# Reshaping a minibinder against 2-haloalkanoic acid dehalogenase

The starting design was a 70-residue minibinder with three helices, set against 2-haloalkanoic acid dehalogenase. Nobody measured binding here: every structure and outcome came from a computational prediction.

Target sequence: MITSIVFDVDDTIYDQQAPYRIAVEKCFPDFDMSKINQAYIRFRHYSDVGFPRVMAGEWTTEYFRFWRCKETLLEFGYREIDEATGVHFQEIYEEELENITMLDEMRMTLDFLKEKGVPMGIITNGPTEHQLKKVKKLGLYDYVDPKRVLVSQATGFQKPEKEIFNLAAEQFDMNPATTLYVGDSYDNDVVGAFNGGWHSMWFNHRGRSLKPGIKPVYDVAIDNFEQLFGAVKVLFDLPDNKFIFDVNDKKNPILEMGINNGLMMAAERLLESNMSIDKVVILLRLDKQQEKVLRLKYARNN

Starting binder: MIDLDEMSSEELVELARELARFFSGIPMDDFEYEFMFRFFFRMRKAIRRNNDDDEEFEEEFNEAEDEFFR

Co-folded model of the target and the binder:
Amino acid sequence: MITSIVFDVDDTIYDQQAPYRIAVEKCFPDFDMSKINQAYIRFRHYSDVGFPRVMAGEWTTEYFRFWRCKETLLEFGYREIDEATGVHFQEIYEEELENITMLDEMRMTLDFLKEKGVPMGIITNGPTEHQLKKVKKLGLYDYVDPKRVLVSQATGFQKPEKEIFNLAAEQFDMNPATTLYVGDSYDNDVVGAFNGGWHSMWFNHRGRSLKPGIKPVYDVAIDNFEQLFGAVKVLFDLPDNKFIFDVNDKKNPILEMGINNGLMMAAERLLESNMSIDKVVILLRLDKQQEKVLRLKYARNN
Amino acid sequence: MIDLDEMSSEELVELARELARFFSGIPMDDFEYEFMFRFFFRMRKAIRRNNDDDEEFEEEFNEAEDEFFR
Repeated sequence: MITSIVFDVDDTIYDQQAPYRIAVEKCFPDFDMSKINQAYIRFRHYSDVGFPRVMAGEWTTEYFRFWRCKETLLEFGYREIDEATGVHFQEIYEEELENITMLDEMRMTLDFLKEKGVPMGIITNGPTEHQLKKVKKLGLYDYVDPKRVLVSQATGFQKPEKEIFNLAAEQFDMNPATTLYVGDSYDNDVVGAFNGGWHSMWFNHRGRSLKPGIKPVYDVAIDNFEQLFGAVKVLFDLPDNKFIFDVNDKKNPILEMGINNGLMMAAERLLESNMSIDKVVILLRLDKQQEKVLRLKYARNN
Repeated sequence: MIDLDEMSSEELVELARELARFFSGIPMDDFEYEFMFRFFFRMRKAIRRNNDDDEEFEEEFNEAEDEFFR
């Protein structure tokens, strides 16, 4: 039986790409947005490649920020921007970084867990003050006791090192054997949880693939935002501790049924709050069969 | 080219202090913070790998890191 849950923050509680995507949409409306996921990856790459020149004093921070924006856009066939344009992009990007919000599906999940009285925690890699600012901004203290937030800088360890998971289990007063860790990074979150003796859910909404030959060590994997609530609900709402997970079972039929039931329950709650069926279908990304079932169920209640 | 694995613990502490001074008052975005956090982590691992039996270097390093990320 799973008795507690611990979350990553970056790209798990919120969409870490969204500030970049919104800034590109605002500054470069003619950019081919079908390429935005890959552009985000390359923007991160150019950040890693270029920042050492700032550290070496070869570039100003302003030039580096312009340069990574320019190189990313060029790689995807966009026009060469000038420095003033790159500075403006960075200003917009920084504004969007201040406006991050919790994913709707994550808020529904945390609301459910709070209603059930499930103990919750956070493990996040990064600088202490920077990460705690995010925890506060995202409203996570409404769900998580401050003493159950662990930032890697404060410990001298980071994910995926087992030491930070060992410290978290002790500090949070949680049993690893009955704790689920949820994160987007296979290498940091899934492998780290495994090394610490925790169960894990790989929240793989970025659609990353494992290298050939790797045997997965997660208990559950989901590949989009809308699956999150149903998957978590299944793991905590089932009446028995039959969650002796086969770590090689990437798709569990009971889990798939629970995810579908959780989506329909979420849809019902949204309809009861006067959201239109059309908006519910879009928000929860219901497939054609799910949409049909929902419309049939609620046709007589309108 | 700086090879962190060939630096002494004293040199690594001084590098951390220089970085804290150099970037003082310069706001960073998420990817800049991510880069610097990984860099400081590598420096700490190098201090531990040097096996100096002197915990003072790690304490001094942590102080510089705290200053950097303040």

The binder's second helix made most of the contacts. Its Phe35, Met36 and Phe39, together with Leu19 and Phe23 from the first helix, covered a hydrophobic patch around the target's Phe51 and Met55. Binder residues 29 to 34 met a more polar region containing the target's Arg44, Arg65, Arg68 and Lys134. Farther along, the binder's Phe37, Phe41 and Arg48 lay against the target's surface around Pro127, Gln153 and Phe157.

Each variant was built on the best design so far, the incumbent, and compared with it. All changes were in the binder.

## 1. Arg48→Thr

From what the model said, Arg48→Thr likely diminished binding. The arginine, on the second helix, had hydrogen-bonded to the backbone of the target's Gly156. Threonine made no lasting contact, probably because it was too short, and the binder's Phe41 also lost touch with the target's Glu161.

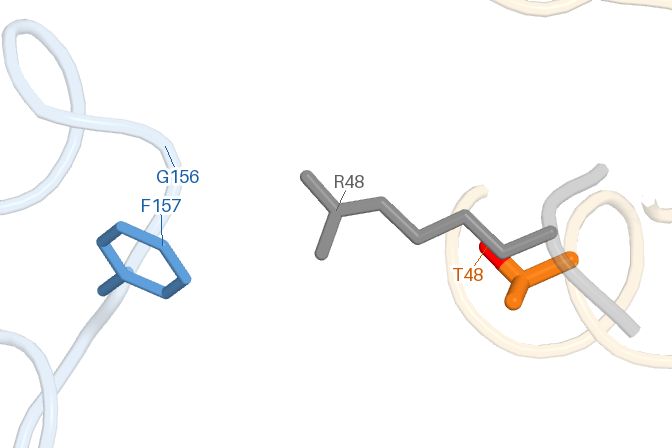
Arg48→Thr near the target's Gly156 and Phe157, with the old side chain gray, the new one orange and target residues blue. Dashes in these pictures mark polar contacts in a single prediction; a bond that most other predictions lack is treated as absent in the text.

## 2. Phe31→Trp and Glu65→Gln

The variant with Phe31→Trp and Glu65→Gln was predicted to bind about as strongly as the incumbent. Early in the second helix, Phe31 had rested on the target's Tyr40, Phe43 and Arg44. Tryptophan kept Arg44 and swapped the others for Ser47 and Asp48, apparently an even trade. Position 65, on the third helix, only grazed the target's Gln153 in either form, while the binder's Asp29 slipped off the target's Tyr93.

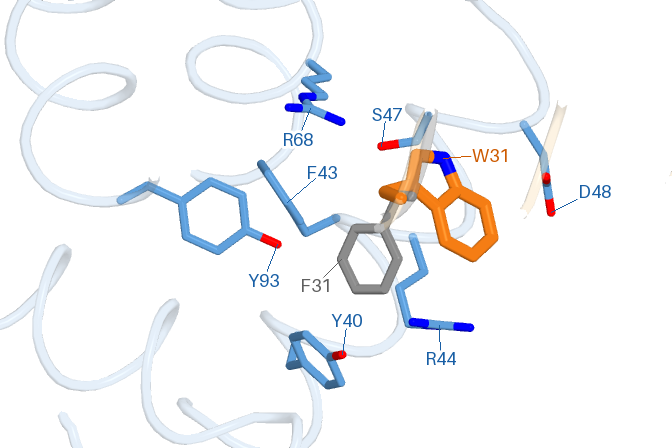
Phe31→Trp among the target's Tyr40, Phe43, Arg44, Ser47 and Asp48.

## 3. Phe37→Tyr

If tested, Phe37→Tyr would be expected to come out level with the incumbent. The ring, midway along the second helix, stayed against the target's Gly126, Pro127 and Gln153, and tyrosine added hydrogen bonds to Ser152 and the Gln153 backbone. These may only have offset the packing lost on the target's Gln158, and between the binder's Tyr33 and the target's Pro127.

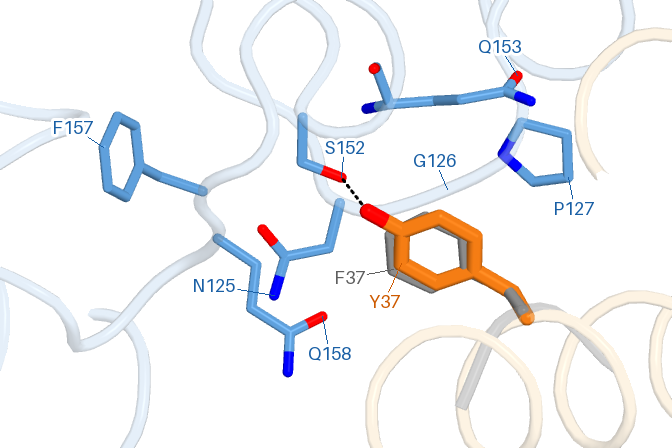
Phe37→Tyr beside the target's Gly126, Pro127, Ser152 and Gln153.

## 4. Arg48→Ala

The thing to know about Arg48→Ala is that it was predicted to weaken the interaction. The hydrogen bond to the target's Gly156 backbone vanished again, and the binder's Phe69 left the target's Gln153. Alanine suits helices well, so the likelier cause was losing arginine's long, hydrogen-bonding side chain, as with threonine.

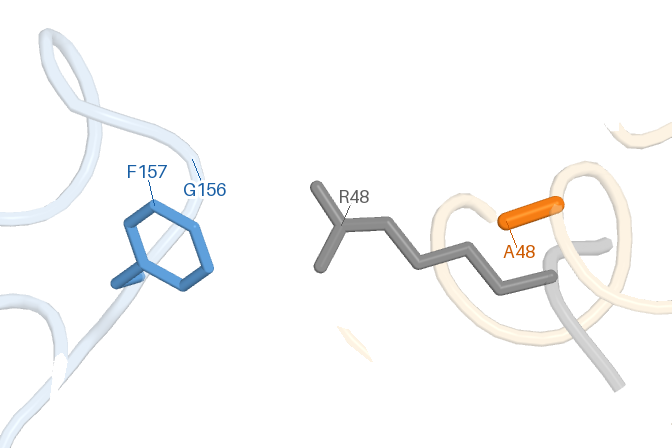
Arg48→Ala near the target's Gly156 and Phe157.

## 5. Glu34→Tyr and Phe69→Tyr

By the model's account, Glu34→Tyr with Phe69→Tyr likely had little effect on binding. Glu34 had formed a hydrogen bond with the target's Gln16 and a salt bridge with its Arg44. Tyrosine instead hydrogen-bonded to the target's Asp10, Gln131 and Lys134 and lay against Gly126 and Pro127. On the third helix, Tyr69 kept phenylalanine's contacts with the target's Pro127 and Gln153. Even with extra packing from the binder's Ile26, Phe31 and Phe41, the rearrangement brought no clear gain.

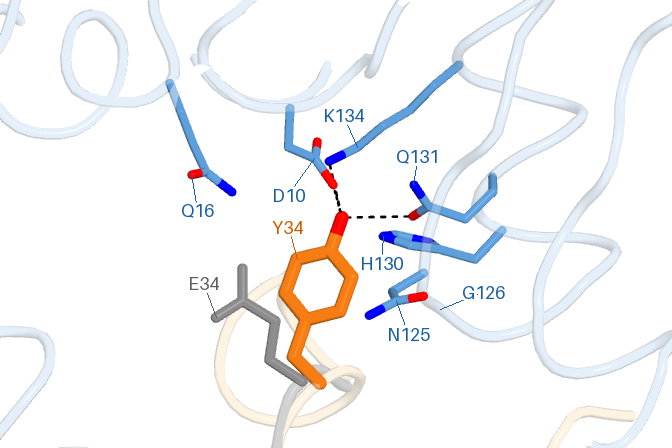
Glu34→Tyr with the target's Asp10, Gln16, Gln131 and Lys134.

## 6. Phe23→Trp

The Phe23→Trp variant was predicted to bind less strongly. From the first helix, Phe23 had covered the target's Phe51, Val54 and Met55, but tryptophan no longer touched Met55. The binder's Leu19 lost Met55 too, while its Phe35 and Phe69 came away from the target's Asp48 and Gln153, respectively. The larger ring may have disturbed an already snug fit.

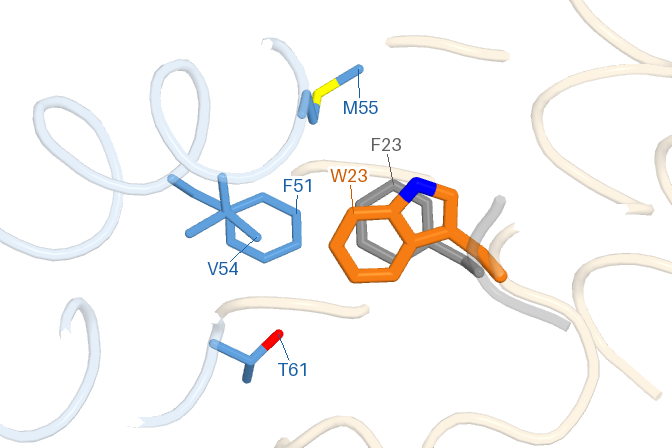
Phe23→Trp at the target's Phe51, Val54 and Met55.

## 7. Phe31→Gly

In a test, Phe31→Gly should fall behind the incumbent, according to the prediction. Glycine gave up the packing on the target's Tyr40, Phe43 and Arg44 and offered nothing in exchange. Its flexibility may also have loosened the start of the second helix.

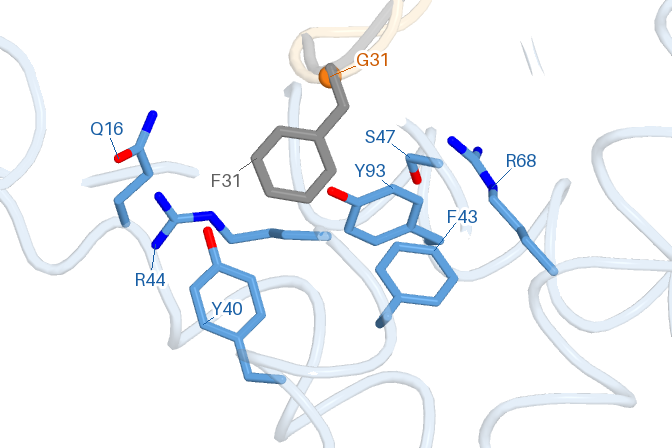
Phe31→Gly facing the target's Tyr40, Phe43 and Arg44.

## 8. Phe31→Gln

The main point about Phe31→Gln is that it greatly weakened the modelled interaction. The model could not place this binder with confidence, so there were no new contacts to read. Losing the ring's packing on the target's Tyr40, Phe43 and Arg44 may have contributed, but that does not explain why glutamine fared worse than glycine.

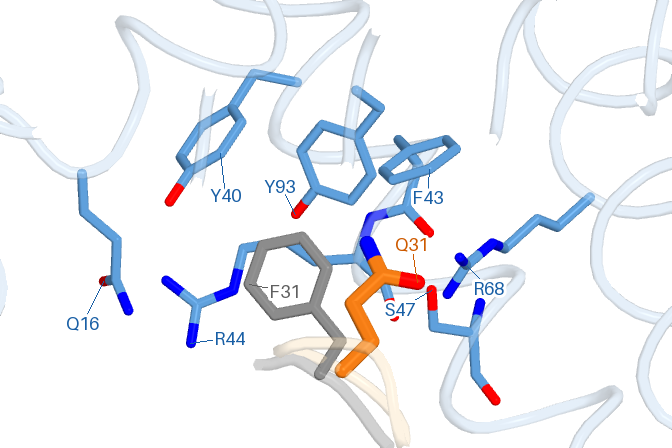
Phe31→Gln, laid onto the earlier design's pose, near the target's Tyr40, Phe43 and Arg44.

## 9. Tyr33→Lys

Going by the model, Tyr33→Lys likely enhanced binding. Tyrosine had leaned on the target's Pro127 and His130. Lysine let go of Pro127 but both packed against His130 and hydrogen-bonded to it. A flexible chain with a polar tip may have suited that histidine better than a rigid ring. This variant became the incumbent, and Lys33 was carried forward.

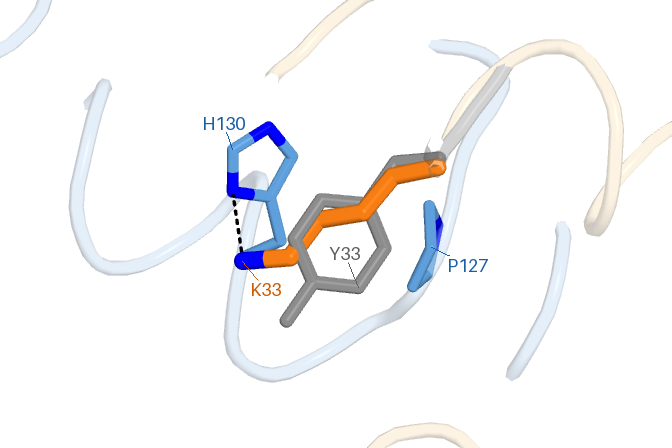
Tyr33→Lys beside the target's Pro127 and His130.

## 10. Phe31→Asp and Phe37→Ser

The variant with Phe31→Asp and Phe37→Ser was predicted to bind more strongly. In place of the ring's packing on the target's Tyr40, Phe43 and Arg44, Asp31 formed salt bridges with Arg44 and Arg68, and both touched and hydrogen-bonded to Tyr93. A negative charge plausibly suited those arginines in a way neutral glutamine could not.

Ser37 kept the target's Gly126 and Pro127 but released Asn125, Ser152 and Gln153. The binder's Phe41 gained the target's Ser152 and Gly156 while leaving Glu161, perhaps using the freed space, and the binder's Asp30 settled against the target's His130. Neither change was tried alone, so the credit belonged to the pair. Both joined Lys33 in the new incumbent.

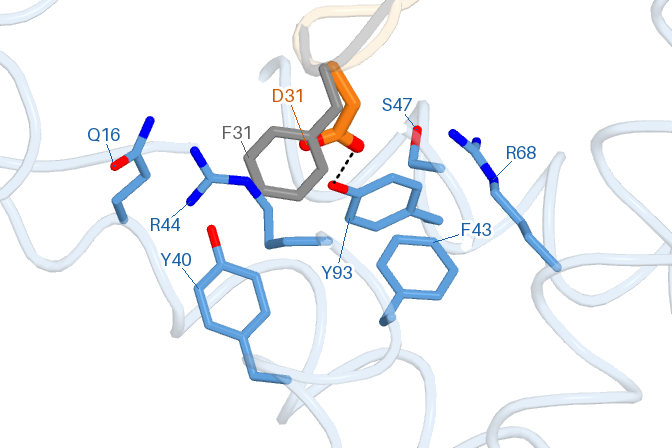
Phe31→Asp among the target's Phe43, Arg44, Arg68 and Tyr93.

## 11. Asn62→Gln and Glu65→Gln

Put to the test, Asn62→Gln with Glu65→Gln would be expected to finish far behind the incumbent. Position 62, on the third helix, had no stable target contact before or after. Glu65 had by now been resting on the target's Gln153, and glutamine lost that contact. The binder shifted, pulling its Asp30 off the target's His130 and its Phe41 off Ser152 and Gly156. The local contacts hardly explained so large an effect, and neither change could be singled out.

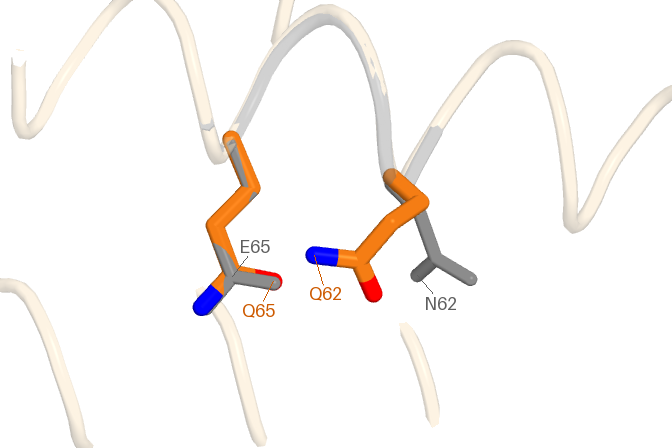
Glu65→Gln and Asn62→Gln, with the old binder laid onto the new pose and no target residue close enough to draw.

## 12. Pro27→Trp

What matters about Pro27→Trp is that it left the predicted interaction about the same. This loop residue hydrogen-bonded to the target's Arg65 through its backbone, and that bond survived the swap. Tryptophan added packing on the target's Glu94, which evidently counted for little. Proline stayed.

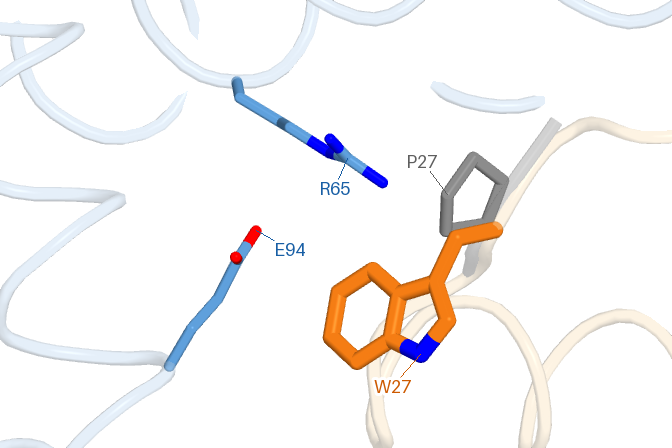
Pro27→Trp near the target's Arg65 and Glu94.

## 13. Asp29→Thr and Phe39→Tyr

From what the model said, Asp29→Thr with Phe39→Tyr likely diminished binding sharply. No reliable placement emerged. Asp29, in the loop before the second helix, had made a salt bridge with the target's Arg68 and a hydrogen bond with Gln90, despite the like charge of nearby Glu94. Phe39 had rested on the target's Met55. Removing the charge, bringing a hydroxyl to the hydrophobic patch, or both could have been responsible.

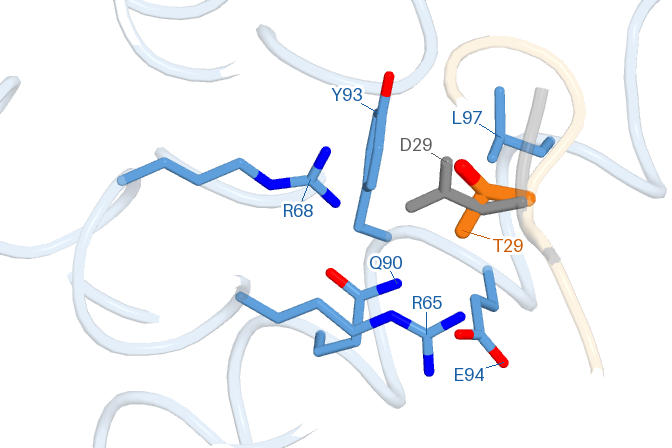
Asp29→Thr, laid onto the earlier design's pose, near the target's Arg68, Gln90 and Glu94.

## 14. Phe41→His

The Phe41→His variant was expected to bind far less strongly. From the second helix, Phe41 had nestled against the target's Ser152, Gln153, Gly156, Phe157 and Gln158. Histidine held none of these steadily, the binder moved, and its Asp30 lost the packing on the target's His130. The site seemed to need a larger, more hydrophobic ring than histidine's.

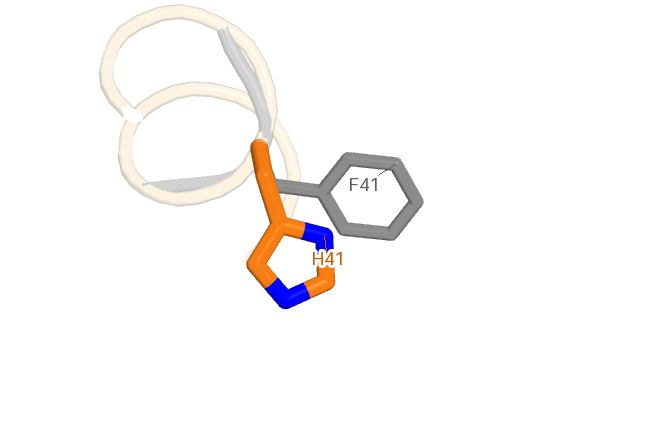
Phe41→His, with the old binder laid onto the new pose and no target residue close enough to draw.

## 15. Met36→Leu and Phe41→His

If tested, Met36→Leu with Phe41→His should trail the incumbent by a wide margin, on the model's prediction. Met36 had lain on the target's Phe51 and Met55, and Phe41 on the stretch around Phe157, but the variant had no trustworthy pose. Since histidine alone had already been very costly, this said little about leucine beyond its failure to compensate.

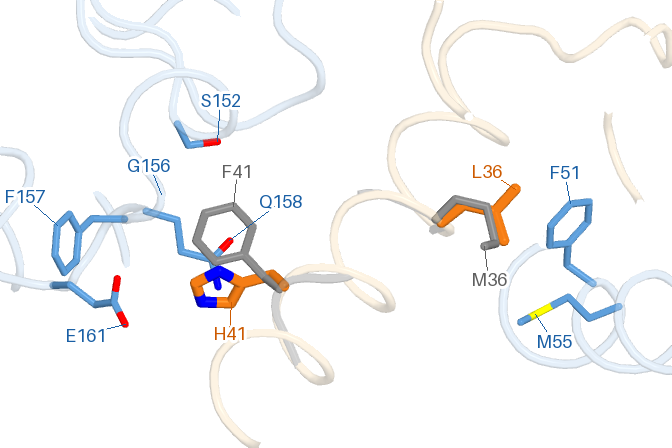
Phe41→His and Met36→Leu, laid onto the earlier design's pose, with the target's Phe51, Met55, Gly156 and Phe157.

## 16. Glu34→Asp and Glu65→Gln

The thing to know about Glu34→Asp with Glu65→Gln is that the pair was predicted to weaken the interaction severely. The model settled on no convincing arrangement. Aspartate kept the charge but may have been too short to reach Glu34's target partners, Gln16 and Arg44, whereas the longer tyrosine had found alternatives. However, Glu65→Gln put the contact with the target's Gln153 at risk and had also appeared in variant 11, so the cause remained uncertain.

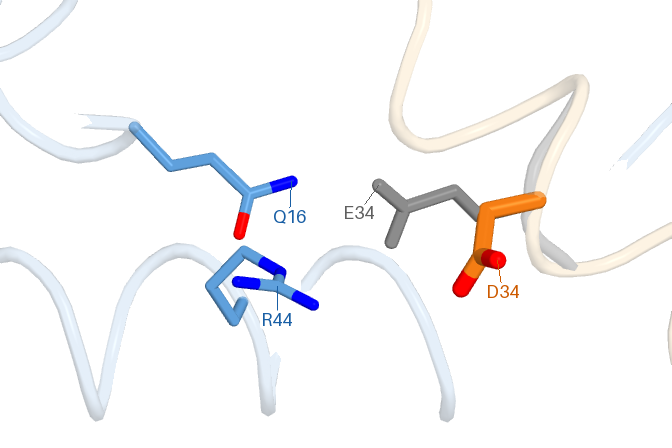
Glu34→Asp, laid onto the earlier design's pose, near the target's Gln16 and Arg44.

## 17. Met1→Arg

By the model's account, Met1→Arg likely had little effect on binding. Neither residue engaged the target from the binder's N-terminus. The binder's Asp31 lost its salt bridge to the target's Arg68 with no clear penalty, and the change was not kept.

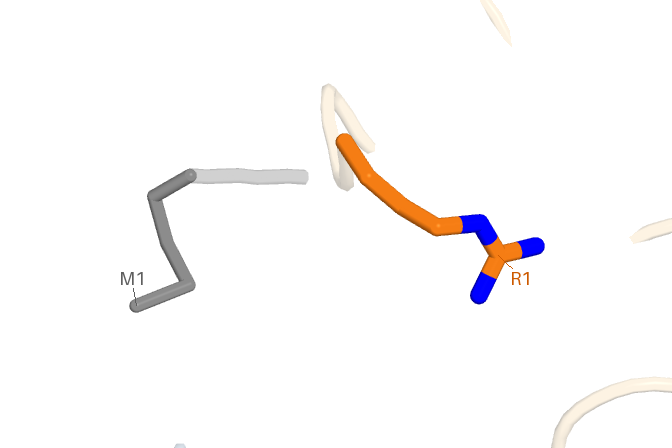
Met1→Arg, with the old binder laid onto the new pose and no target residue close enough to draw.

## The final design

The best design was variant 10, carrying Phe31→Asp, Tyr33→Lys and Phe37→Ser. It was predicted to bind far better than the starting design, with a confidently modelled interface. In that structure, Lys33 still packed on the target's His130, though its hydrogen bond was no longer seen.

Final binder: MIDLDEMSSEELVELARELARFFSGIPMDDDEKEFMSRFFFRMRKAIRRNNDDDEEFEEEFNEAEDEFFR

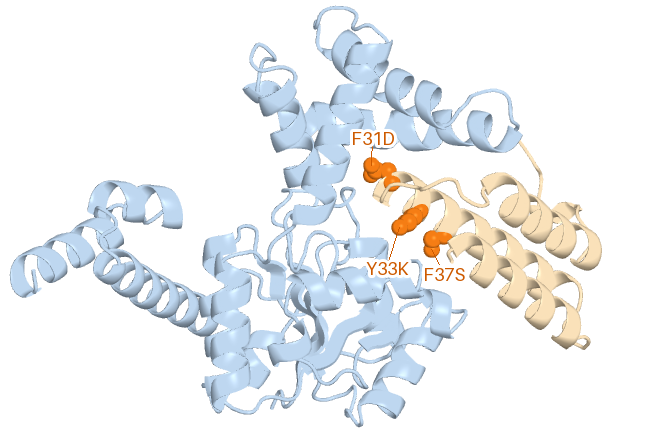
The whole final complex, with the target pale blue, the binder pale orange and side chains that differ from the start as orange spheres.

## What this target wants

The predictions favored hydrophobic cover for the target's Phe51 and Met55, supplied by the binder's Leu19, Phe23, Phe35, Met36 and Phe39, with phenylalanine preferred over tryptophan at 23. Along the target's Ser152 to Gln158, they favored phenylalanine at binder position 41 and a long hydrogen-bond donor, arginine, at 48.

In the polar region, they favored acidic binder residues facing the target's basic ones: Asp29 to Arg68, Asp30 to Lys134, Asp31 to Arg44 and Arg68, Glu32 to Arg65, and Glu34 to Arg44. Asp31 was supported only together with a small serine at 37, and Asp30 and Glu32 were never varied. Lysine was preferred at 33, beside the target's His130.

The predictions argued against histidine at 41, short side chains at 48, and glycine or glutamine at 31. The changes in variants 11, 13 and 16 were disfavored as pairs, with individual blame unresolved. Larger aromatic side chains never brought a clear predicted gain, even when they added contacts.